# A nanobody against the helix and strand of an Lrp/AsnC regulator

A tyrosine on a helix marks this site on an Lrp/AsnC family transcriptional regulator from Actinomycetes. A short loop leads from that helix into a β-strand, and the binder, a nanobody, was modelled across all three. All structures and binding outcomes here were computed, and none was measured.

Target, possibly a single domain of the protein: MIRRFTAELDLTALGRPVQALVAVHVYPPSRAVLQPFRDWVHTVPEVMGIFITTGSDDFLLHVAVSSTDELYSFVADRLTRHKEVMEVRTHIIYEHLTRRAIEATRPVTPPRNSGPS

Starting nanobody: QVQLQESGGGLVQAGGSLRLSCAASGRTDSINSVGWFRQAPGKEREFVATVIWNGGRTVYADFVKGRFTLSRDNAKNMVYLQMNSLKPEDTAVYYCGAVEGSRIIIRRPYLDYWGQGTQVTVSS

Modelled complex:
């Protein structure tokens, strides 16, 4: 199943050589608070991707910027303006590897009744 | 280790001013944010103001409404809280706190280091 075709962009060539995962703790963790924050983050051009996770942090943001100073400015000037943001952790990404070919876990054709090992 | 020491608390009349100081010593190069929190009797410790150490950005609680100003002196490893137009509801123990590593505390009172606290009492 193919949802769309896309190109992988060179973030360094686009002036965004610094990538980070930015973990954001939000309080209270209610739908009324989480949904507006999610919607706002989705409009932010520095944010390449958003993961909404379980655990101690509510959001994990994939951020791409021109420098570590710009990363600090994103946290210090943008995220801090949100009253629901309690704590932030930053993790610089040195390497991001992705799988090019993804295998299905089930065949589309029913298997013949041969037993597994 | 990081050690924090507050000073400048005391008794003041409503409408008055106080300047709190927080002196940091030890391995201060690892500190990412420093903040002021306060605790009135029977209440939880609440956020007052935070400065993000590397960028100098300050964040204030809504109740401050421009009455308090947080500043720092990097050469002396000092953080100051200038409190003006003080009200009786500002009466509390004021704590300086800090975090290190990749942590950036904005409003959460779960910090790595705390000072001993300084009493601020505002009489009506």
């Amino acid at each position: 199943m193919i949802r769309r075709f896309t190109a992988e962009l060179d973030l360094t060539a686009l002036g965004r050589p610094v990538q980070a995962l930015v973990a954001v703790h939000v309080y209270p963790p209610s739908r009324a608070v989480l949904q507006p924050f999610r919607d706002w983050v989705h409009t932010v051009p520095e944010v390449m991707g958003i993961f909404i996770t379980t655990g101690s942090d509510d959001f994990l943001l994939h951020v791409a910027v021109s420098s570590t100073d710009e990363l600090y400015s994103f946290v210090a000037d943008r995220l801090t303006r949100h009253k629901e943001v309690m704590e932030v952790r930053t993790h610089i990404i040195y390497e991001h590897l992705t799988r090019r070919a993804i295998e299905a876990t089930r065949p589309v054709t029913p298997p013949r009744n041969s037993g597994p090992s | 280790q990081v050690q924090l020491q507050e000073s400048g608390g005391g008794l003041v009349q409503a409408g008055g001013s106080l300047r709190l100081s927080c002196a940091a010593s030890g391995r201060t190069d690892s500190i990412n944010s420093v903040g002021w929190f306060r605790q009135a009797p029977g209440k939880e410790r609440e956020f007052v103001a935070t400065v993000i150490w590397n960028g100098g950005r300050t964040v204030y609680a809504d109740f401050v409404k421009g009455r308090f100003t947080l500043s720092r002196d990097n050469a002396k490893n000092m953080v100051y809280l200038q409190m003006n137009s003080l009200k009786p509801e500002d009466t509390a123990v004021y704590y300086c706190g800090a975090v290190e590593g990749s942590r950036i505390i904005i409003r959460r009172p779960y910090l790595d280091y705390w000072g001993q606290g300084t009493q601020v009492t505002v009489s009506s």

Numbering is sequential along each chain and follows no antibody scheme. All mutations were in the binder. At the start, its CDR2 lay against the target helix at Y72, A76 and T80, its CDR3 hydrogen-bonded to the strand backbone at M86 and V88, and its framework D62 formed a salt bridge with target K83.

## CDR2 and CDR3 at the helix and strand

With N54I/R103K, the binder was predicted to bind far worse than the starting design. In CDR2, N54 had touched and hydrogen-bonded to target Y72. In CDR3, R103 had formed a salt bridge with target E87, close to the like charge of R89. The mutant could not be placed reliably. Isoleucine cannot make the side-chain hydrogen bond and lysine keeps the charge, but this design could not separate their effects.

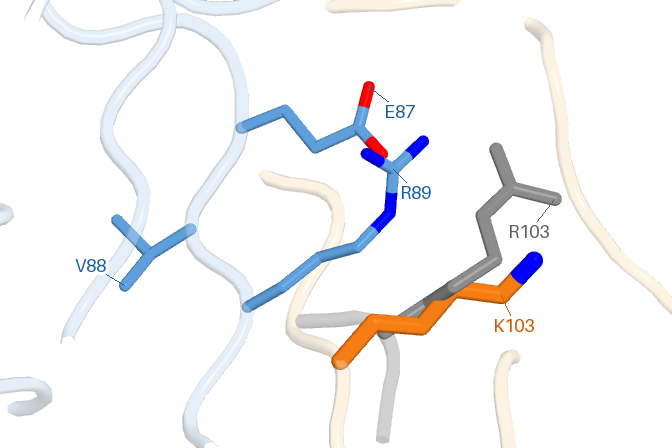
R103K near target E87, V88 and R89, with the old side chain gray, the new one orange and target residues blue. Each close-up shows one of several predicted models, with close polar atoms joined by dashes; the description keeps to bonds found in a majority of the models.

Predicted affinity after I104F/R107F, both in CDR3, was sharply reduced, again without a dependable pose. Binder I104 had rested on target V88 and paired with its backbone. Binder R107 had hydrogen-bonded to the backbone of T80, H82, V85 and M86, and lain against K83 and M86. Phenylalanine has no side-chain donors to offer that loop, though extra bulk at 104 may also have mattered.

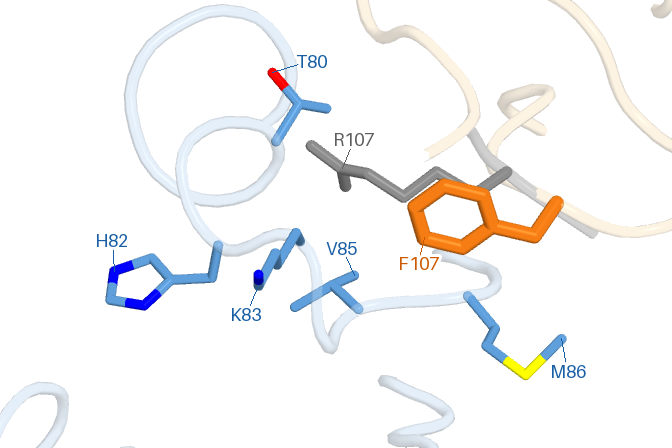
R107F beside target T80, H82, K83, V85 and M86.

The N54D/V59I design in CDR2 roughly matched the start in computed affinity. Binder D54 still touched target Y72 but lacked the hydrogen bond, while I59 added A76 to valine's contact with T80. Elsewhere, binder R57 lost contact with A76 and R108 with H25. Either the Y72 hydrogen bond was dispensable or the changes offset one another. The starting design stayed the current lead.

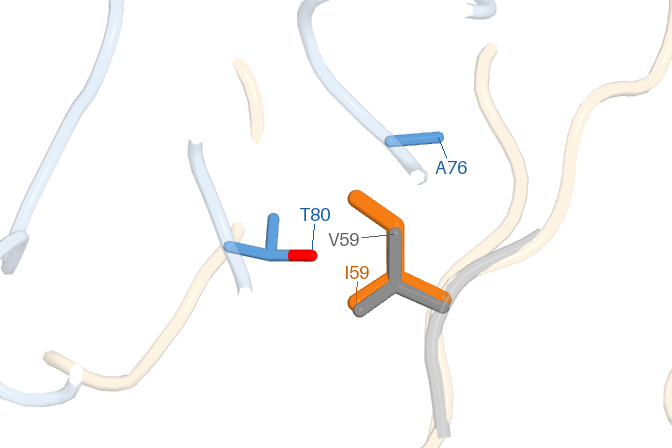
V59I near target A76 and T80, with the old binder laid onto the new pose.

## The strand from M86 to H91

For S102N/I105F in CDR3, predicted binding improved. Binder S102 had only grazed the target strand, whereas N102 lay against R89, paired with the backbone of T90 and hydrogen-bonded to H91. Binder I105 had touched E87, whereas F105 met T80 and V88 and bonded to the V88 backbone. Nearby, binder I104 gained contact with T90 and I106 lost T80. Longer strand pairing and an aromatic ring between helix and strand were both plausible gains, and neither was tested alone. This design became the current lead.

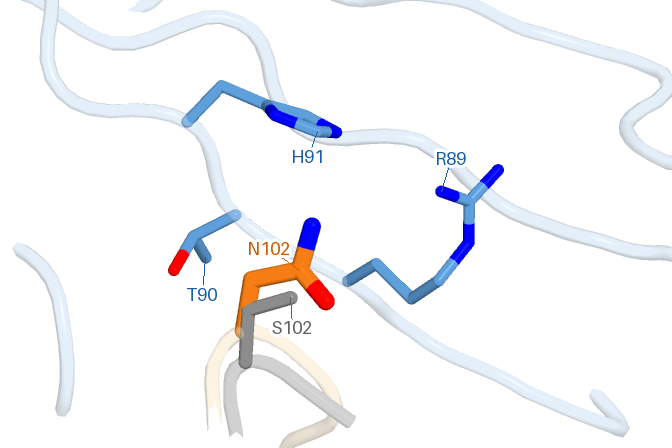
S102N alongside target R89, T90 and H91.

As for I104V, the binder ended up binding better in the prediction, and the mutation was carried forward. Isoleucine had touched target Y72, V75 and T90. Valine sat against V88 and T90 and kept the backbone bond to V88, while binder I52 gained contact with Y72. Valine suits a β-strand and is slightly smaller, so it may have let the neighboring residues settle more comfortably.

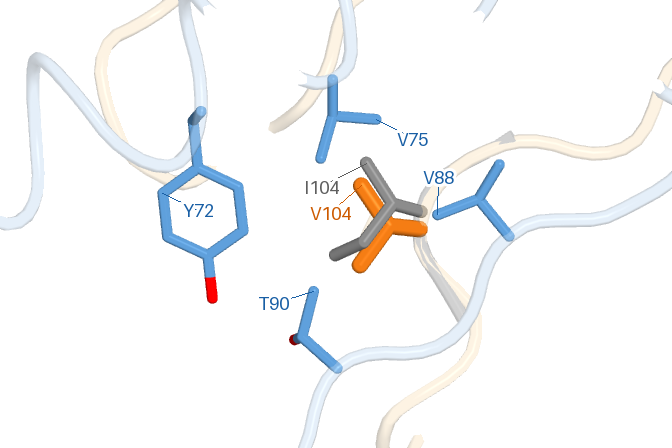
I104V among target Y72, V75, V88 and T90.

Computed affinity after I106K fell steeply, and the mutation was dropped. Both side chains lay against target E87, so the contacts did not explain the loss. Lysine formed no salt bridge with that acid, and the β-branched isoleucine may have been supporting the shape of CDR3.

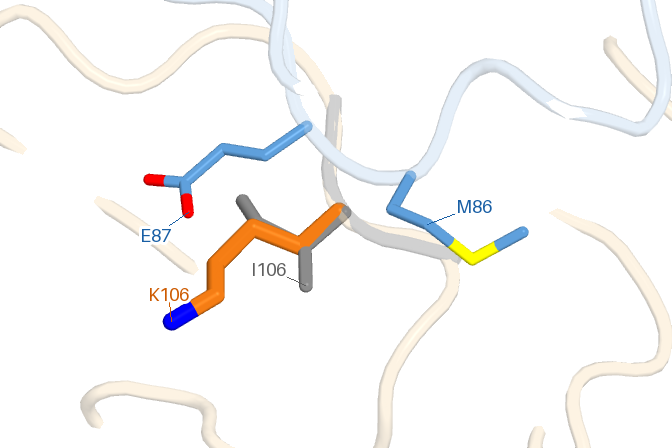
I106K next to target M86 and E87.

## The Y72 helix and the loop beyond it

The R57Q design in CDR2 had higher predicted affinity than the current lead and replaced it. Arginine had rested against target Y72 and A76. Glutamine kept those contacts, added S73, and hydrogen-bonded to S73 and to both the side chain and backbone of D69. Binder R107 also gained contact with K83, while I52 lost A76. The shorter amide, able to both donate and accept hydrogen bonds, appeared to fit this polar turn of the helix better.

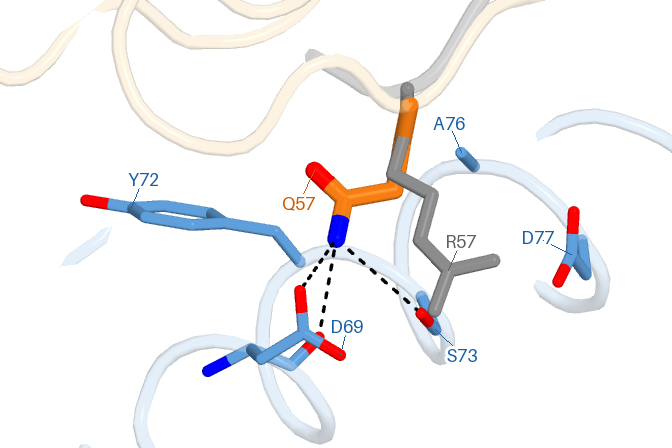
R57Q facing target D69, Y72, S73, A76 and D77.

Under I52P/R107S, modelled binding deteriorated badly. In CDR2, P52 touched target Y72 as isoleucine had. Binder R107 had bonded to the backbone of T80, H82, K83, V85 and M86, but serine engaged only T80. The pose shifted: binder S33 and T50 met Y72, while Q57 lost its bond to the D69 backbone and its packing against Y72 and S73. Losing arginine's reach was a likely cause, though proline could also have distorted CDR2.

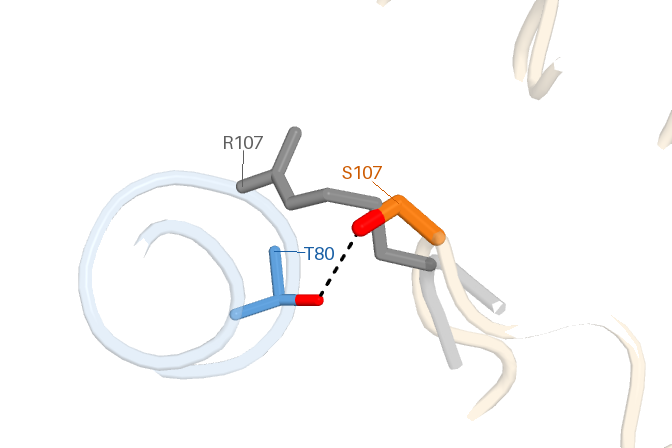
R107S near target T80, with the old binder laid onto the new pose.

## Around E87 and Y72

With I106K, now on the lead carrying Q57, the binder was predicted to bind far worse. Lysine again merely took over isoleucine's contact with target E87. The repeat suggested a need at this position that the contacts did not reveal.

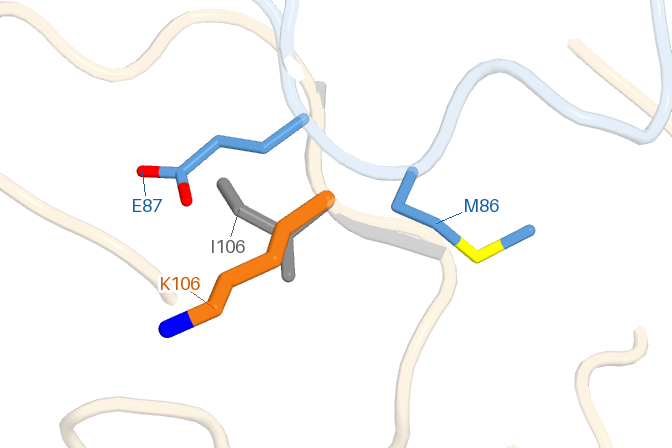
I106K beside target M86 and E87.

Predicted affinity after R103F was reduced. Phenylalanine lay against target E87 and R89 but could not form arginine's salt bridge with E87. Binder I52, N54 and V104 gained contacts with V75, Y72 and V88 respectively, while V104 lost Y72 and R107 lost its hold on K83. A nonpolar ring probably suited this charged patch poorly, and it may have unsettled the rest of CDR3.

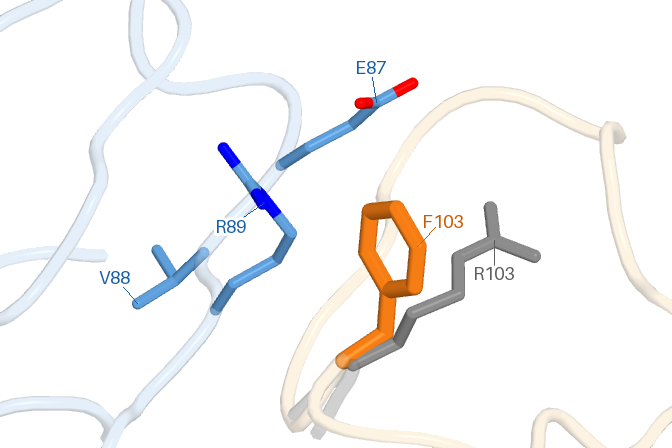
R103F over target E87, V88 and R89.

The Q57K/I106K design fell far below the current lead in computed affinity and had no credible placement. It removed the amide that bonded to target D69 and S73, along with the isoleucine against E87. Since I106K was already so damaging alone, little could be learned about lysine at 57.

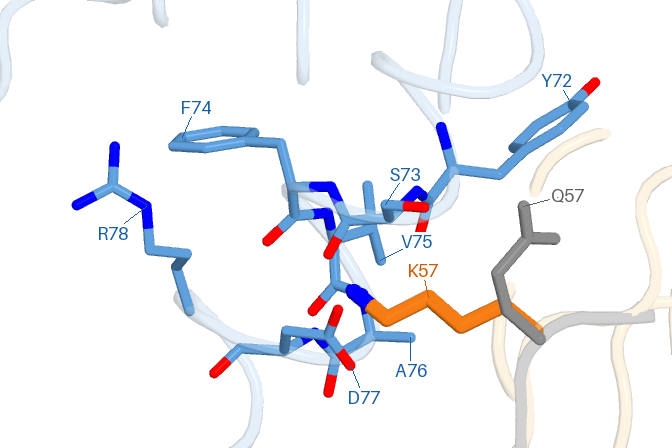
Q57K near target Y72, S73, A76 and D77, with the variant laid onto the earlier design's pose.

For N54I/I106K, predicted binding deteriorated severely, and the model found no convincing arrangement. Binder N54 had no consistent target contact in the current lead, while I106 touched E87. I106K could account for the loss, leaving the effect of N54I unresolved.

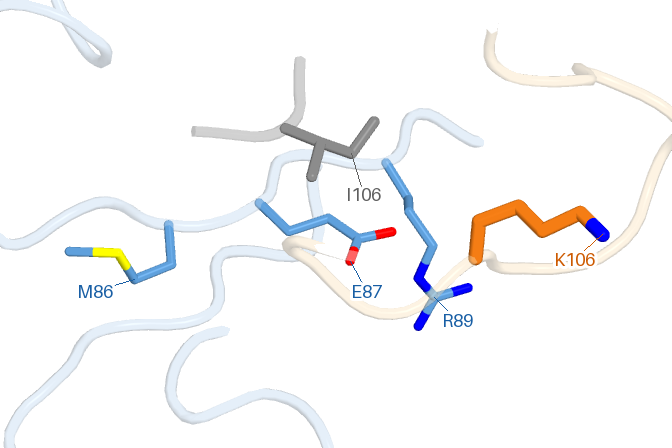
I106K near target M86, E87 and R89, with the variant laid onto the earlier design's pose.

As for V104S, the binder came out weaker in the prediction. In the current lead, valine lay against target Y72 and T90. Serine kept the backbone pairing with V88 and added hydrogen bonds to that backbone and to T90, but lost the packing. This spot apparently valued a compact nonpolar group over extra hydrogen bonds.

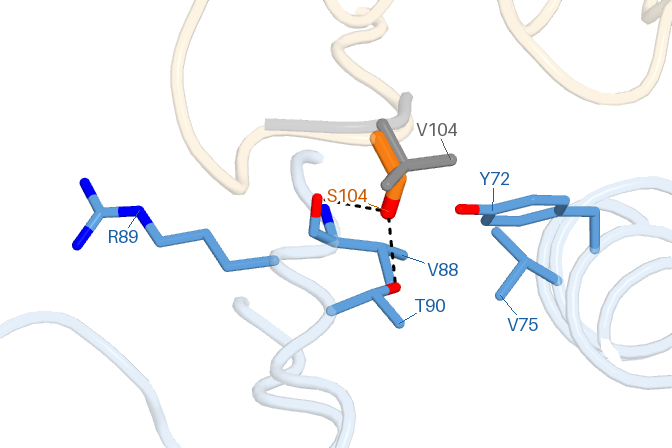
V104S among target Y72, V75, V88, R89 and T90.

## The flanks at R89 and T80

Computed affinity after R103K was essentially unchanged, and arginine was retained. Lysine still touched target R89 but lacked the salt bridge with E87, so that bridge seemed dispensable. Set beside R103F, this suggested that a flexible, positively charged side chain was enough. It also cast suspicion on N54I in the first design, although the background differed.

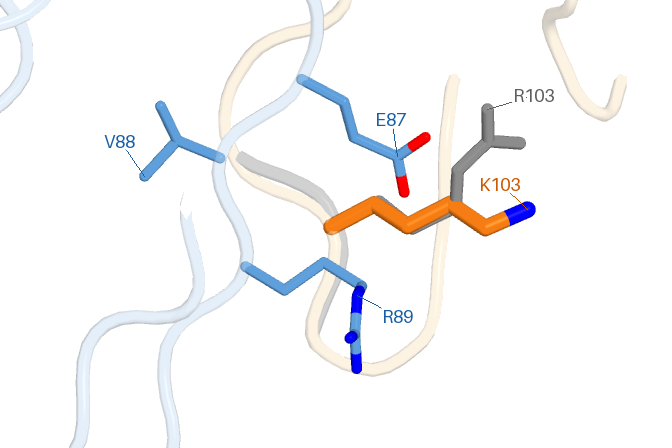
R103K beside target E87, V88 and R89.

The V59M design matched the current lead in predicted affinity and was not carried forward. Methionine touched target A76 and T80, as valine did. Together with the earlier design containing V59I, this suggested that the helix surface accepted several nonpolar side chains without rewarding size.

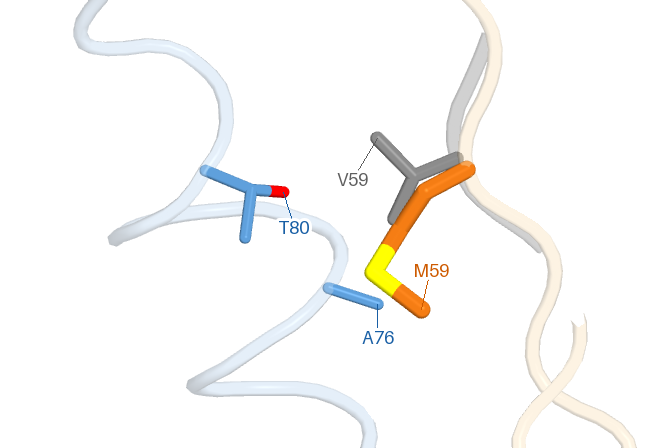
V59M against target A76 and T80.

With R107S alone, modelled binding deteriorated drastically, and no trustworthy pose remained. Arginine had bonded to the target backbone from T80 through the loop to M86, and lain against K83 and M86. Serine was presumably too short to span that stretch. This mutation was enough for a large predicted loss without I52P.

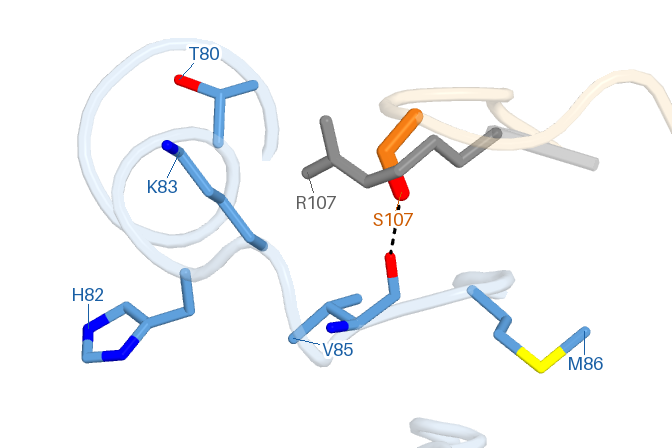
R107S near target T80, H82, K83, V85 and M86.

## What the site favors

The best design carried R57Q/S102N/I104V/I105F. It was predicted to bind far better than the start, with moderate confidence in the modelled interface.

Final nanobody: QVQLQESGGGLVQAGGSLRLSCAASGRTDSINSVGWFRQAPGKEREFVATVIWNGGQTVYADFVKGRFTLSRDNAKNMVYLQMNSLKPEDTAVYYCGAVEGNRVFIRRPYLDYWGQGTQVTVSS

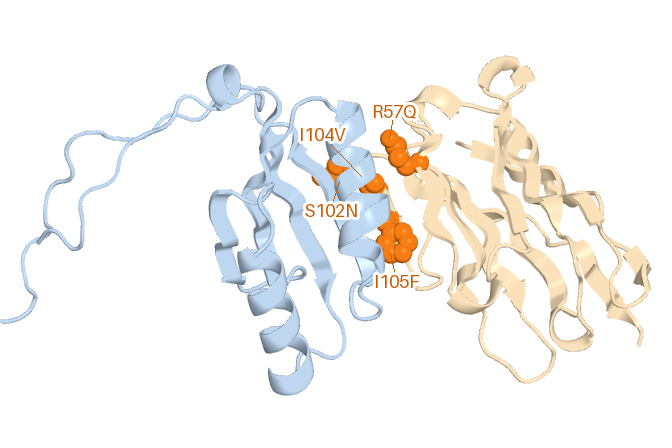
The whole final complex, with the target pale blue, the binder pale orange and side chains that differ from the start shown as orange spheres.

The predictions favored a CDR3 paired with the target strand at M86, V88 and T90, with arginine at binder 107 bonding to the backbone of the preceding loop. They favored a small nonpolar valine at 104 near Y72 and T90, and isoleucine at 106 beside E87. Asparagine at 102, reaching H91, and phenylalanine at 105, against T80 and V88, were supported as a pair. On the target helix, they favored glutamine at binder 57 for D69 and S73.

There was latitude at binder 103, where arginine or lysine served, and at 59, where valine or methionine did. The predictions argued most strongly against serine at 107 and lysine at 106, and also against serine at 104 and phenylalanine at 103. N54I, I52P, Q57K, I104F and R107F appeared only in pairs with large predicted losses, so they remain suspect but individually untested.